Client: The target is the molybdopterin synthase sulfur carrier subunit from Actinomycetes: MTVTTLRFFAAARAAVGADEVRTESDVLDDALRAVDAADPARWATLQERCSYLVDGVTTRDRSTSLAGVAVVDVMPPFAGG

The starting design is an 83-residue minibinder: SRAEIEALIPLAPADSKGVVQFKVEQAYIQIDKVRNAGSERELEKAKLTFGYNNMKDDLLAFGDKHIEEIVKLMKVEVAAALN

Modelled complex:
Amino acid sequence: MTVTTLRFFAAARAAVGADEVRTESDVLDDALRAVDAADPARWATLQERCSYLVDGVTTRDRSTSLAGVAVVDVMPPFAGG
Amino acid sequence: SRAEIEALIPLAPADSKGVVQFKVEQAYIQIDKVRNAGSERELEKAKLTFGYNNMKDDLLAFGDKHIEEIVKLMKVEVAAALN
């Protein structure tokens, strides 16, 4: 059983309202969609625009497997737009 | 300089290195957009300012002295690009 930590930065931290959450989901998209965000509409929009560091490996593919993954860093665009 | 910033990244805590490297890379992409902007220069400068402030807040939260120095050096790079 894998518990993955999602860490939120910049606009994602503001939209979610937390620095990090834990997930048992084994697909990145499922984990992101399950987050109980303080601002759900903003968070839904951000999910499409973020880059993700999956144990340090950059991806924009939300179908990525989280099996064996310890940490995902959720990285909104640098420029905000 | 970028070389000085990149030399500090390996000294950061192991669980922060990927985030720091990604943010430094993204910052330089935006710096280059400002440097190469024609009529859009003021827009690209606003984007750089916005991104730097978020980068600073995110990176300083790690509480690490090497990451703090990276933020300080990045401030100099950003200021030069905005000038």

How does it sit?

Consultant: Structures and binding effects here are all computed, so take them as plausible estimates rather than measurements. The binder lays its second and third helices across the target's strands and neighbouring loops. From helix 2, Val19, Phe22 and Lys23 cover a largely hydrophobic target patch around Phe9, Leu53 and Met75. Binder Gln26, Ala27 and Gln30, with Leu48 and Met55 from helix 3, surround the target's loop residue Phe78. Elsewhere on helix 3, Lys47 and Phe50 meet the target's tail, while Asn54, Asp58 and Phe62 face the region of target Phe9 and Ala10.

Client: How does the candidate M55K/D58V fare?

Consultant: Predicted affinity is much lower, and the binder has no reliable placement. Binder Met55 originally lies against target Phe78, while Asp58 forms a salt bridge with target Arg13 and a hydrogen bond to the backbone of Ala10. Valine's side chain can make neither bond, and lysine brings charge to a hydrophobic contact. Either could be responsible.

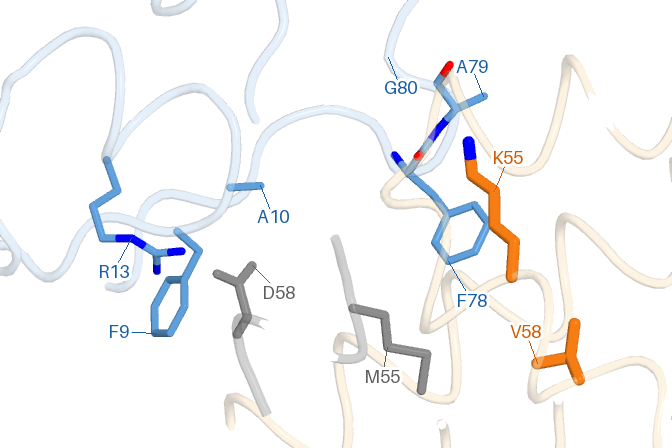
M55K/D58V is laid onto the earlier pose near target Phe9, Arg13 and Phe78, with old side chains gray, new ones orange and target residues blue. In every panel, a dashed line is a polar contact in that particular model; the description keeps to bonds found in a majority of the models.

Client: What about V19A/A27F?

Consultant: This pair gives much lower predicted affinity and no dependable pose. Binder Val19 normally rests on target Phe9 and Asp73, and Ala27 on Phe78. Alanine may leave a gap at the first site and phenylalanine may crowd the second, but their effects cannot be separated.

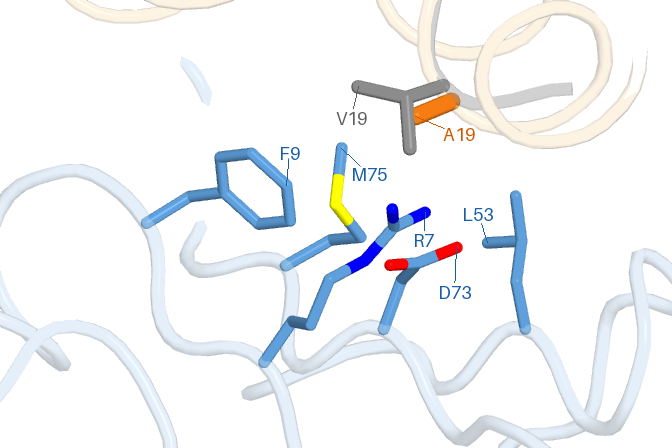
V19A is shown with target Arg7, Phe9, Leu53, Asp73 and Met75.

Client: And N54Y?

Consultant: Predicted affinity is about the same. Binder Asn54 touches target Ala10, and the larger tyrosine reaches Ala11 as well. There seems to be room for a ring, but little reward for covering these small side chains. The starting design remains the running best.

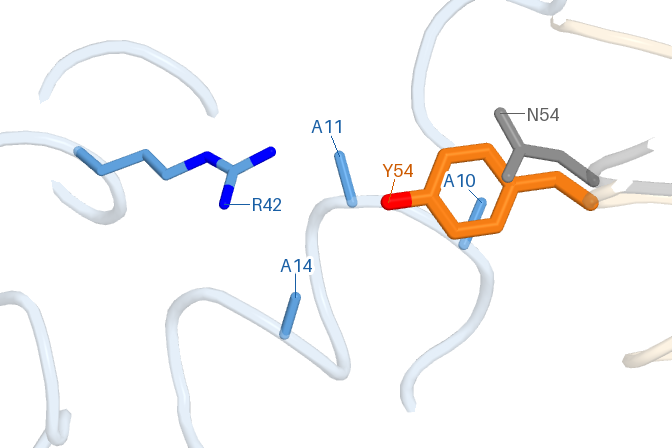
N54Y is shown beside target Ala10, Ala11, Ala14 and Arg42.

Client: What does D58K do?

Consultant: It leaves predicted affinity far lower, with no convincing bound arrangement. Lysine puts a positive charge where the binder's aspartate pairs with target Arg13, and it cannot accept the backbone hydrogen bond from Ala10. As the only substitution, it suggests that this polar anchor helps hold the binder in position.

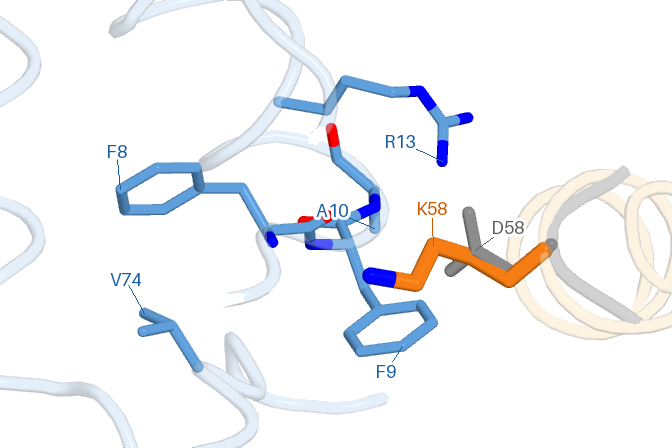
D58K is laid onto the earlier pose near target Phe9, Ala10 and Arg13.

Client: How does F50W compare?

Consultant: Predicted affinity is lower. Binder Phe50 lies against target Ala79 and Gly80, whereas tryptophan keeps no consistent contact with the target. Those small residues offer a shallow surface, which the bulkier ring may fit less well.

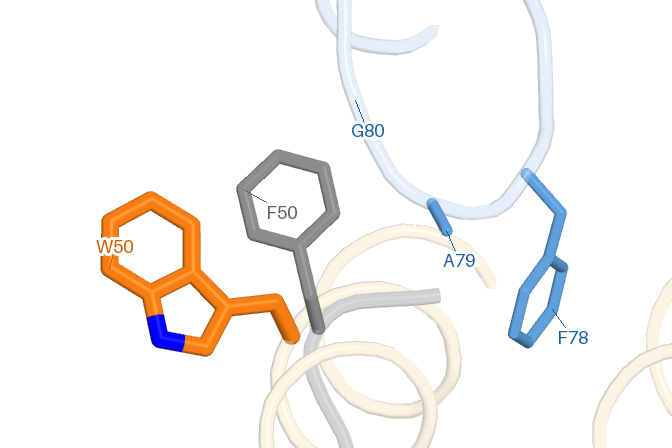
F50W is shown with target Phe78, Ala79 and Gly80.

Client: What happens with K23A/Q30D?

Consultant: The candidate has much lower predicted affinity. Binder Lys23 gives up its contact with target Met75, Gln30 gives up its packing against Phe78, and both replacements only graze Phe78. Binder Met55 gains target Phe9 and Met75, but Phe22 loses Leu53, Ala27 loses Phe78 and Lys47 loses Ala79. Shortening both side chains seems to unsettle the wider interface.

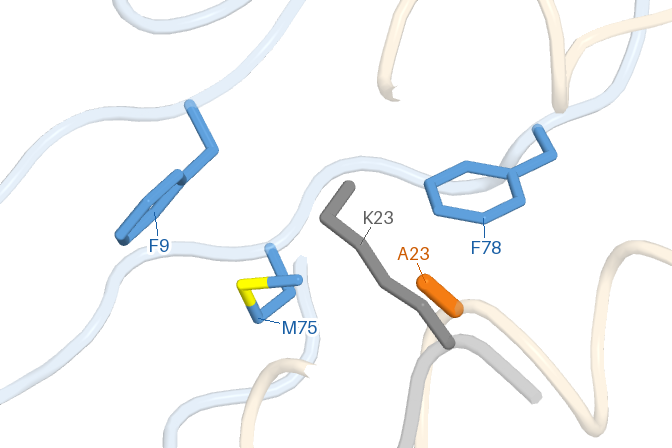
K23A is shown with target Phe9, Met75 and Phe78.

Client: And D15N/G18K?

Consultant: Predicted affinity is higher, so this becomes the running best. In the binder's loop, Asn15 keeps the backbone hydrogen bond that Asp15 makes to target Arg7. Binder Gly18 only brushes target Leu53, while Lys18 reaches Gly56. The added contact may help, as may replacing a flexible glycine in a helix, though neither substitution can be credited alone.

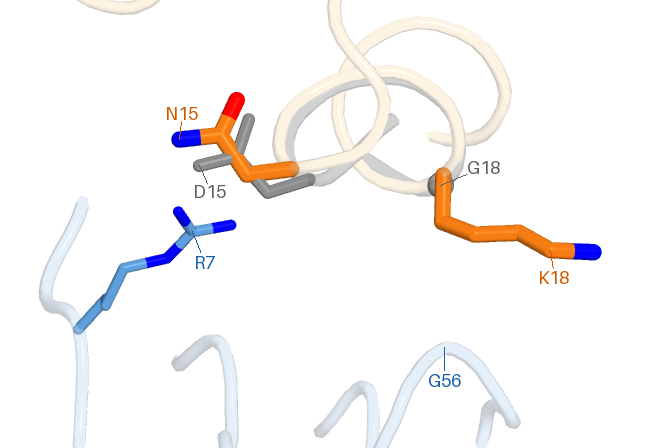
D15N/G18K is shown with target Arg7 and Gly56.

Client: What does K23Y do on that background?

Consultant: It yields higher predicted affinity. Binder Lys23 contacts target Met75, whereas tyrosine spans both Met75 and Phe78, and binder Val19 now reaches Met75 too. A broad aromatic ring plausibly suits the space between methionine and phenylalanine better than a charged, flexible chain. The running best now carries D15N/G18K/K23Y.

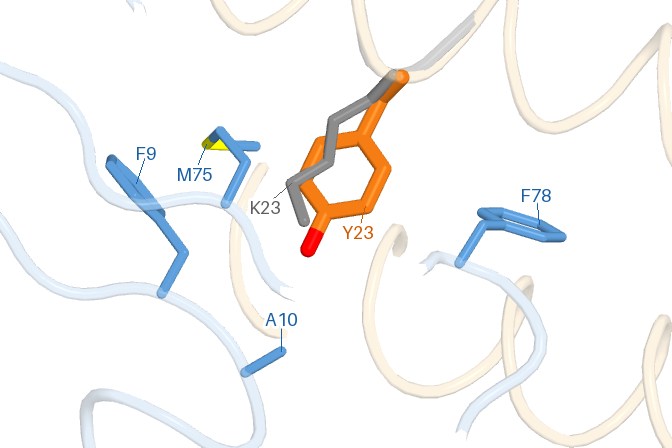
K23Y is shown among target Phe9, Ala10, Met75 and Phe78.

Client: How about F22H?

Consultant: There is little change in predicted affinity, and Phe22 stays. Histidine keeps this binder position's contacts with target Leu53 and Met75 but loses Ser51. A smaller, more polar ring apparently covers enough of the strand surface.

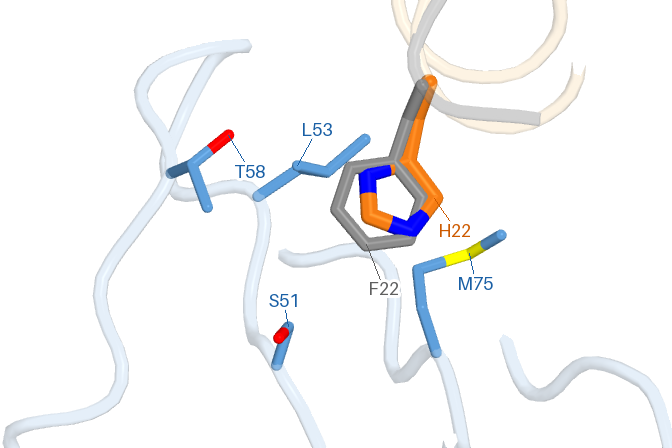
F22H is shown with target Ser51, Leu53, Thr58 and Met75.

Client: And Q30L?

Consultant: Predicted affinity comes out lower. Both the binder's glutamine and the leucine lie against target Phe78, so the contacts do not explain the difference. Facing an aromatic residue does not guarantee that a more hydrophobic side chain helps.

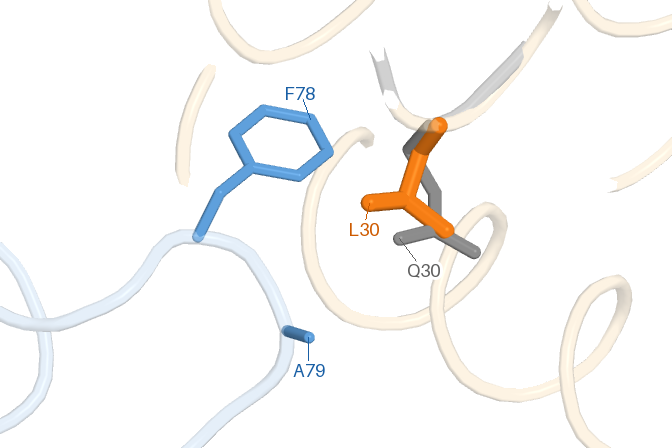
Q30L is shown beside target Phe78 and Ala79.

Client: What about Q26E/N54Y?

Consultant: Together they give much lower predicted affinity. Binder position 26 still meets target Phe78, and position 54 still meets Ala10, but binder Lys47 and Phe50 lose the target's tail at Ala79 and Gly80. Since N54Y alone is neutral in the starting design, suspicion falls on the new negative charge beside Phe78. The background differs, however, so that remains an inference.

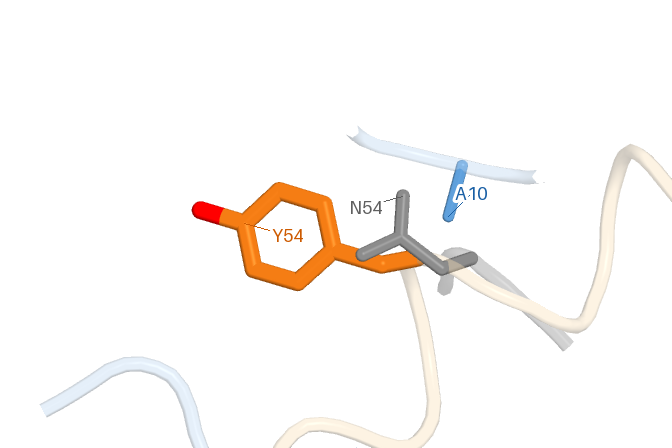
N54Y is shown with target Ala10.

Client: How does V19L/A27R fare?

Consultant: Predicted affinity is far lower, and the complex has no trustworthy pose. In the running best, binder Val19 fits against target Phe9, Asp73 and Met75, with Ala27 against Phe78. Both replacements are larger, and arginine adds charge, so crowding at either site is plausible.

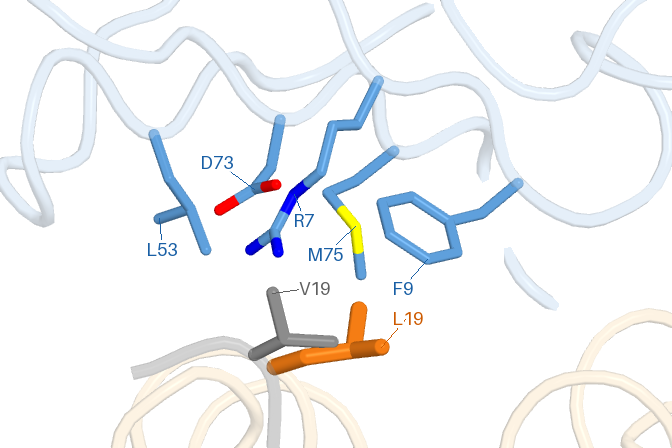
V19L is shown with target Arg7, Phe9, Leu53, Asp73 and Met75.

Client: And M55V/F62W?

Consultant: Here predicted affinity is much lower. Binder Val55 still touches target Phe78, and Trp62 adds Arg7 to the original contact with Phe9. However, binder Phe50 loses target Ala79, and Asn54 loses Ala10. Trading side-chain sizes this way may shift helix 3, at a cost the added contact does not repay.

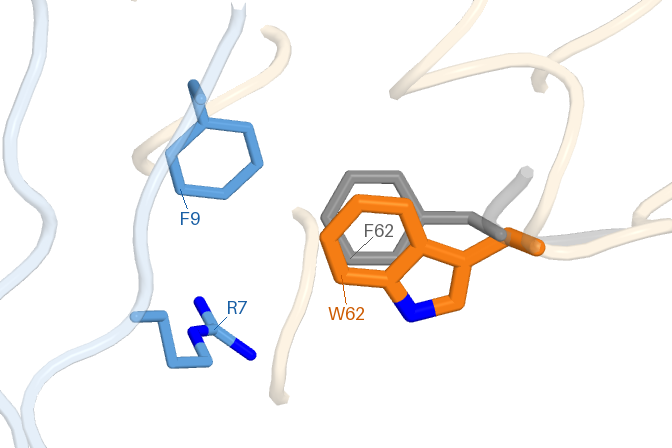
F62W is shown with target Arg7 and Phe9.

Client: What comes of K47Q/L48Q?

Consultant: The result is much lower predicted affinity. Binder Lys47 rests on target Ala79 and Leu48 by now only skims Phe78, but neither glutamine holds a lasting contact. Binder Met55 gains target Phe9 and Met75, while Tyr23 loses Met75 and Phe50 loses Ala79 and Gly80. The original pair may help seat the helix against the tail, and leucine may also support the binder's own fold.

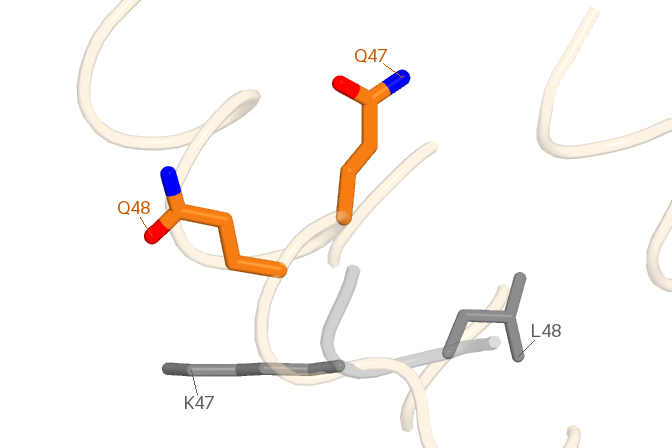
K47Q/L48Q is shown with the old binder laid onto the new pose and no target residue close enough to draw.

Client: What about Q30D/Y52R?

Consultant: Predicted affinity is far lower with this pair. Binder Asp30 keeps contact with target Phe78, while position 52 trades a glancing contact with Phe78 for one with Gly80. Binder Met55 gains target Met75, but Tyr23 loses it, and Lys47 and Phe50 both lose Ala79. New charges around the target's aromatic ring may disturb the fit, though the blame cannot be divided.

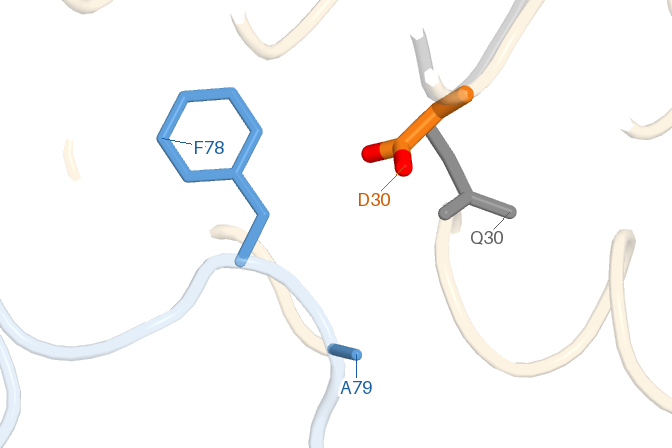
Q30D is shown beside target Phe78 and Ala79.

Client: And A27V?

Consultant: It has lower predicted affinity. Valine touches target Phe78 as alanine does, but binder Met55 loses Phe78 and Val19 loses target Met75. Even modest extra bulk seems to push neighbouring contacts apart. That fits the much lower predicted affinity of the pairs that put phenylalanine or arginine here.

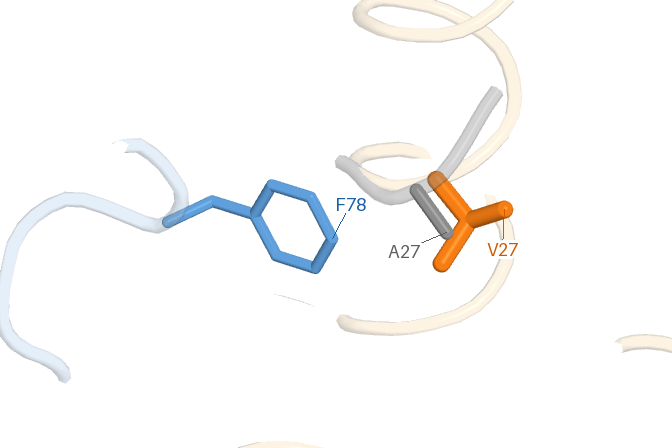
A27V is shown against target Phe78.

Client: How does F22I do?

Consultant: Predicted affinity is much lower, and the binder's placement becomes uncertain. Binder Phe22 spreads across target Ser51, Leu53 and Met75. Because histidine is tolerated and hydrophobic isoleucine is not, a flat ring seems to matter more here than hydrophobicity alone.

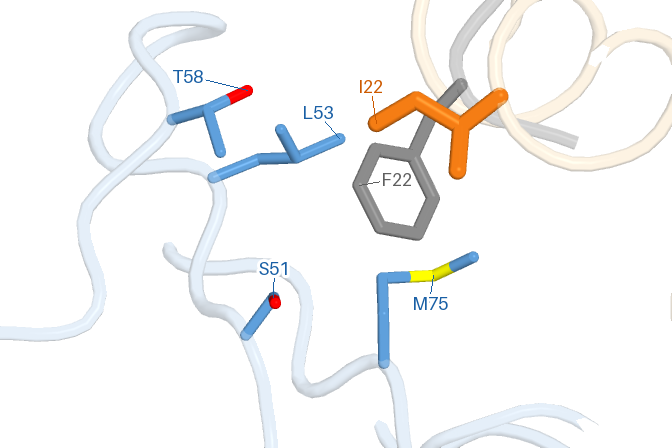
F22I is shown with target Ser51, Leu53, Thr58 and Met75.

Client: Which design is best overall?

Consultant: The one carrying D15N/G18K/K23Y, with much higher predicted affinity than the start and a confidently modelled interface: SRAEIEALIPLAPANSKKVVQFYVEQAYIQIDKVRNAGSERELEKAKLTFGYNNMKDDLLAFGDKHIEEIVKLMKVEVAAALN

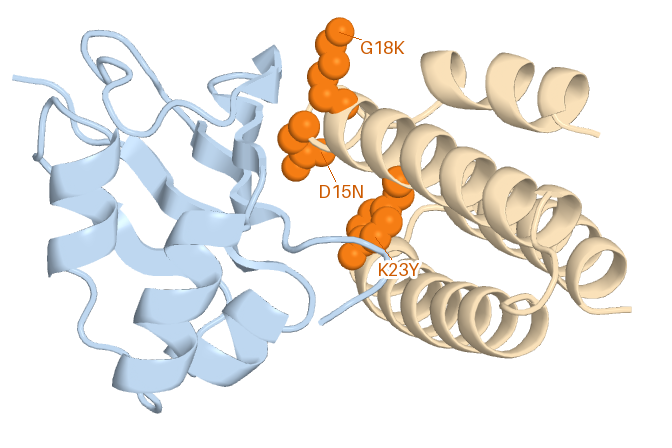
The final complex shows the target in pale blue and the binder in pale orange, with side chains that differ from the start as orange spheres.

Client: What does this target want from a binder?

Consultant: The predictions favor close coverage of target Phe9, Met75 and Phe78, together with a polar anchor. On the binder, that means a flat ring at 22, tyrosine at 23 to span Met75 and Phe78, a small alanine at 27, and aspartate at 58 to engage target Arg13 and the Ala10 backbone. They also favor keeping Gln30 beside target Phe78 and Phe50 against the tail, and taking Asn15 with Lys18 as a pair. Binder Val19, Gln26, Lys47, Leu48, Tyr52, Met55 and Phe62 look worth retaining, although that evidence comes only from paired substitutions. Position 54 appears more forgiving.

The modelled results argue against extra bulk at binder positions 27 and 50, isoleucine at 22, leucine at 30, a positive charge at 58 and, more tentatively, new charges around target Phe78. They favor side chains that extend coverage while leaving the neighbouring contacts in place.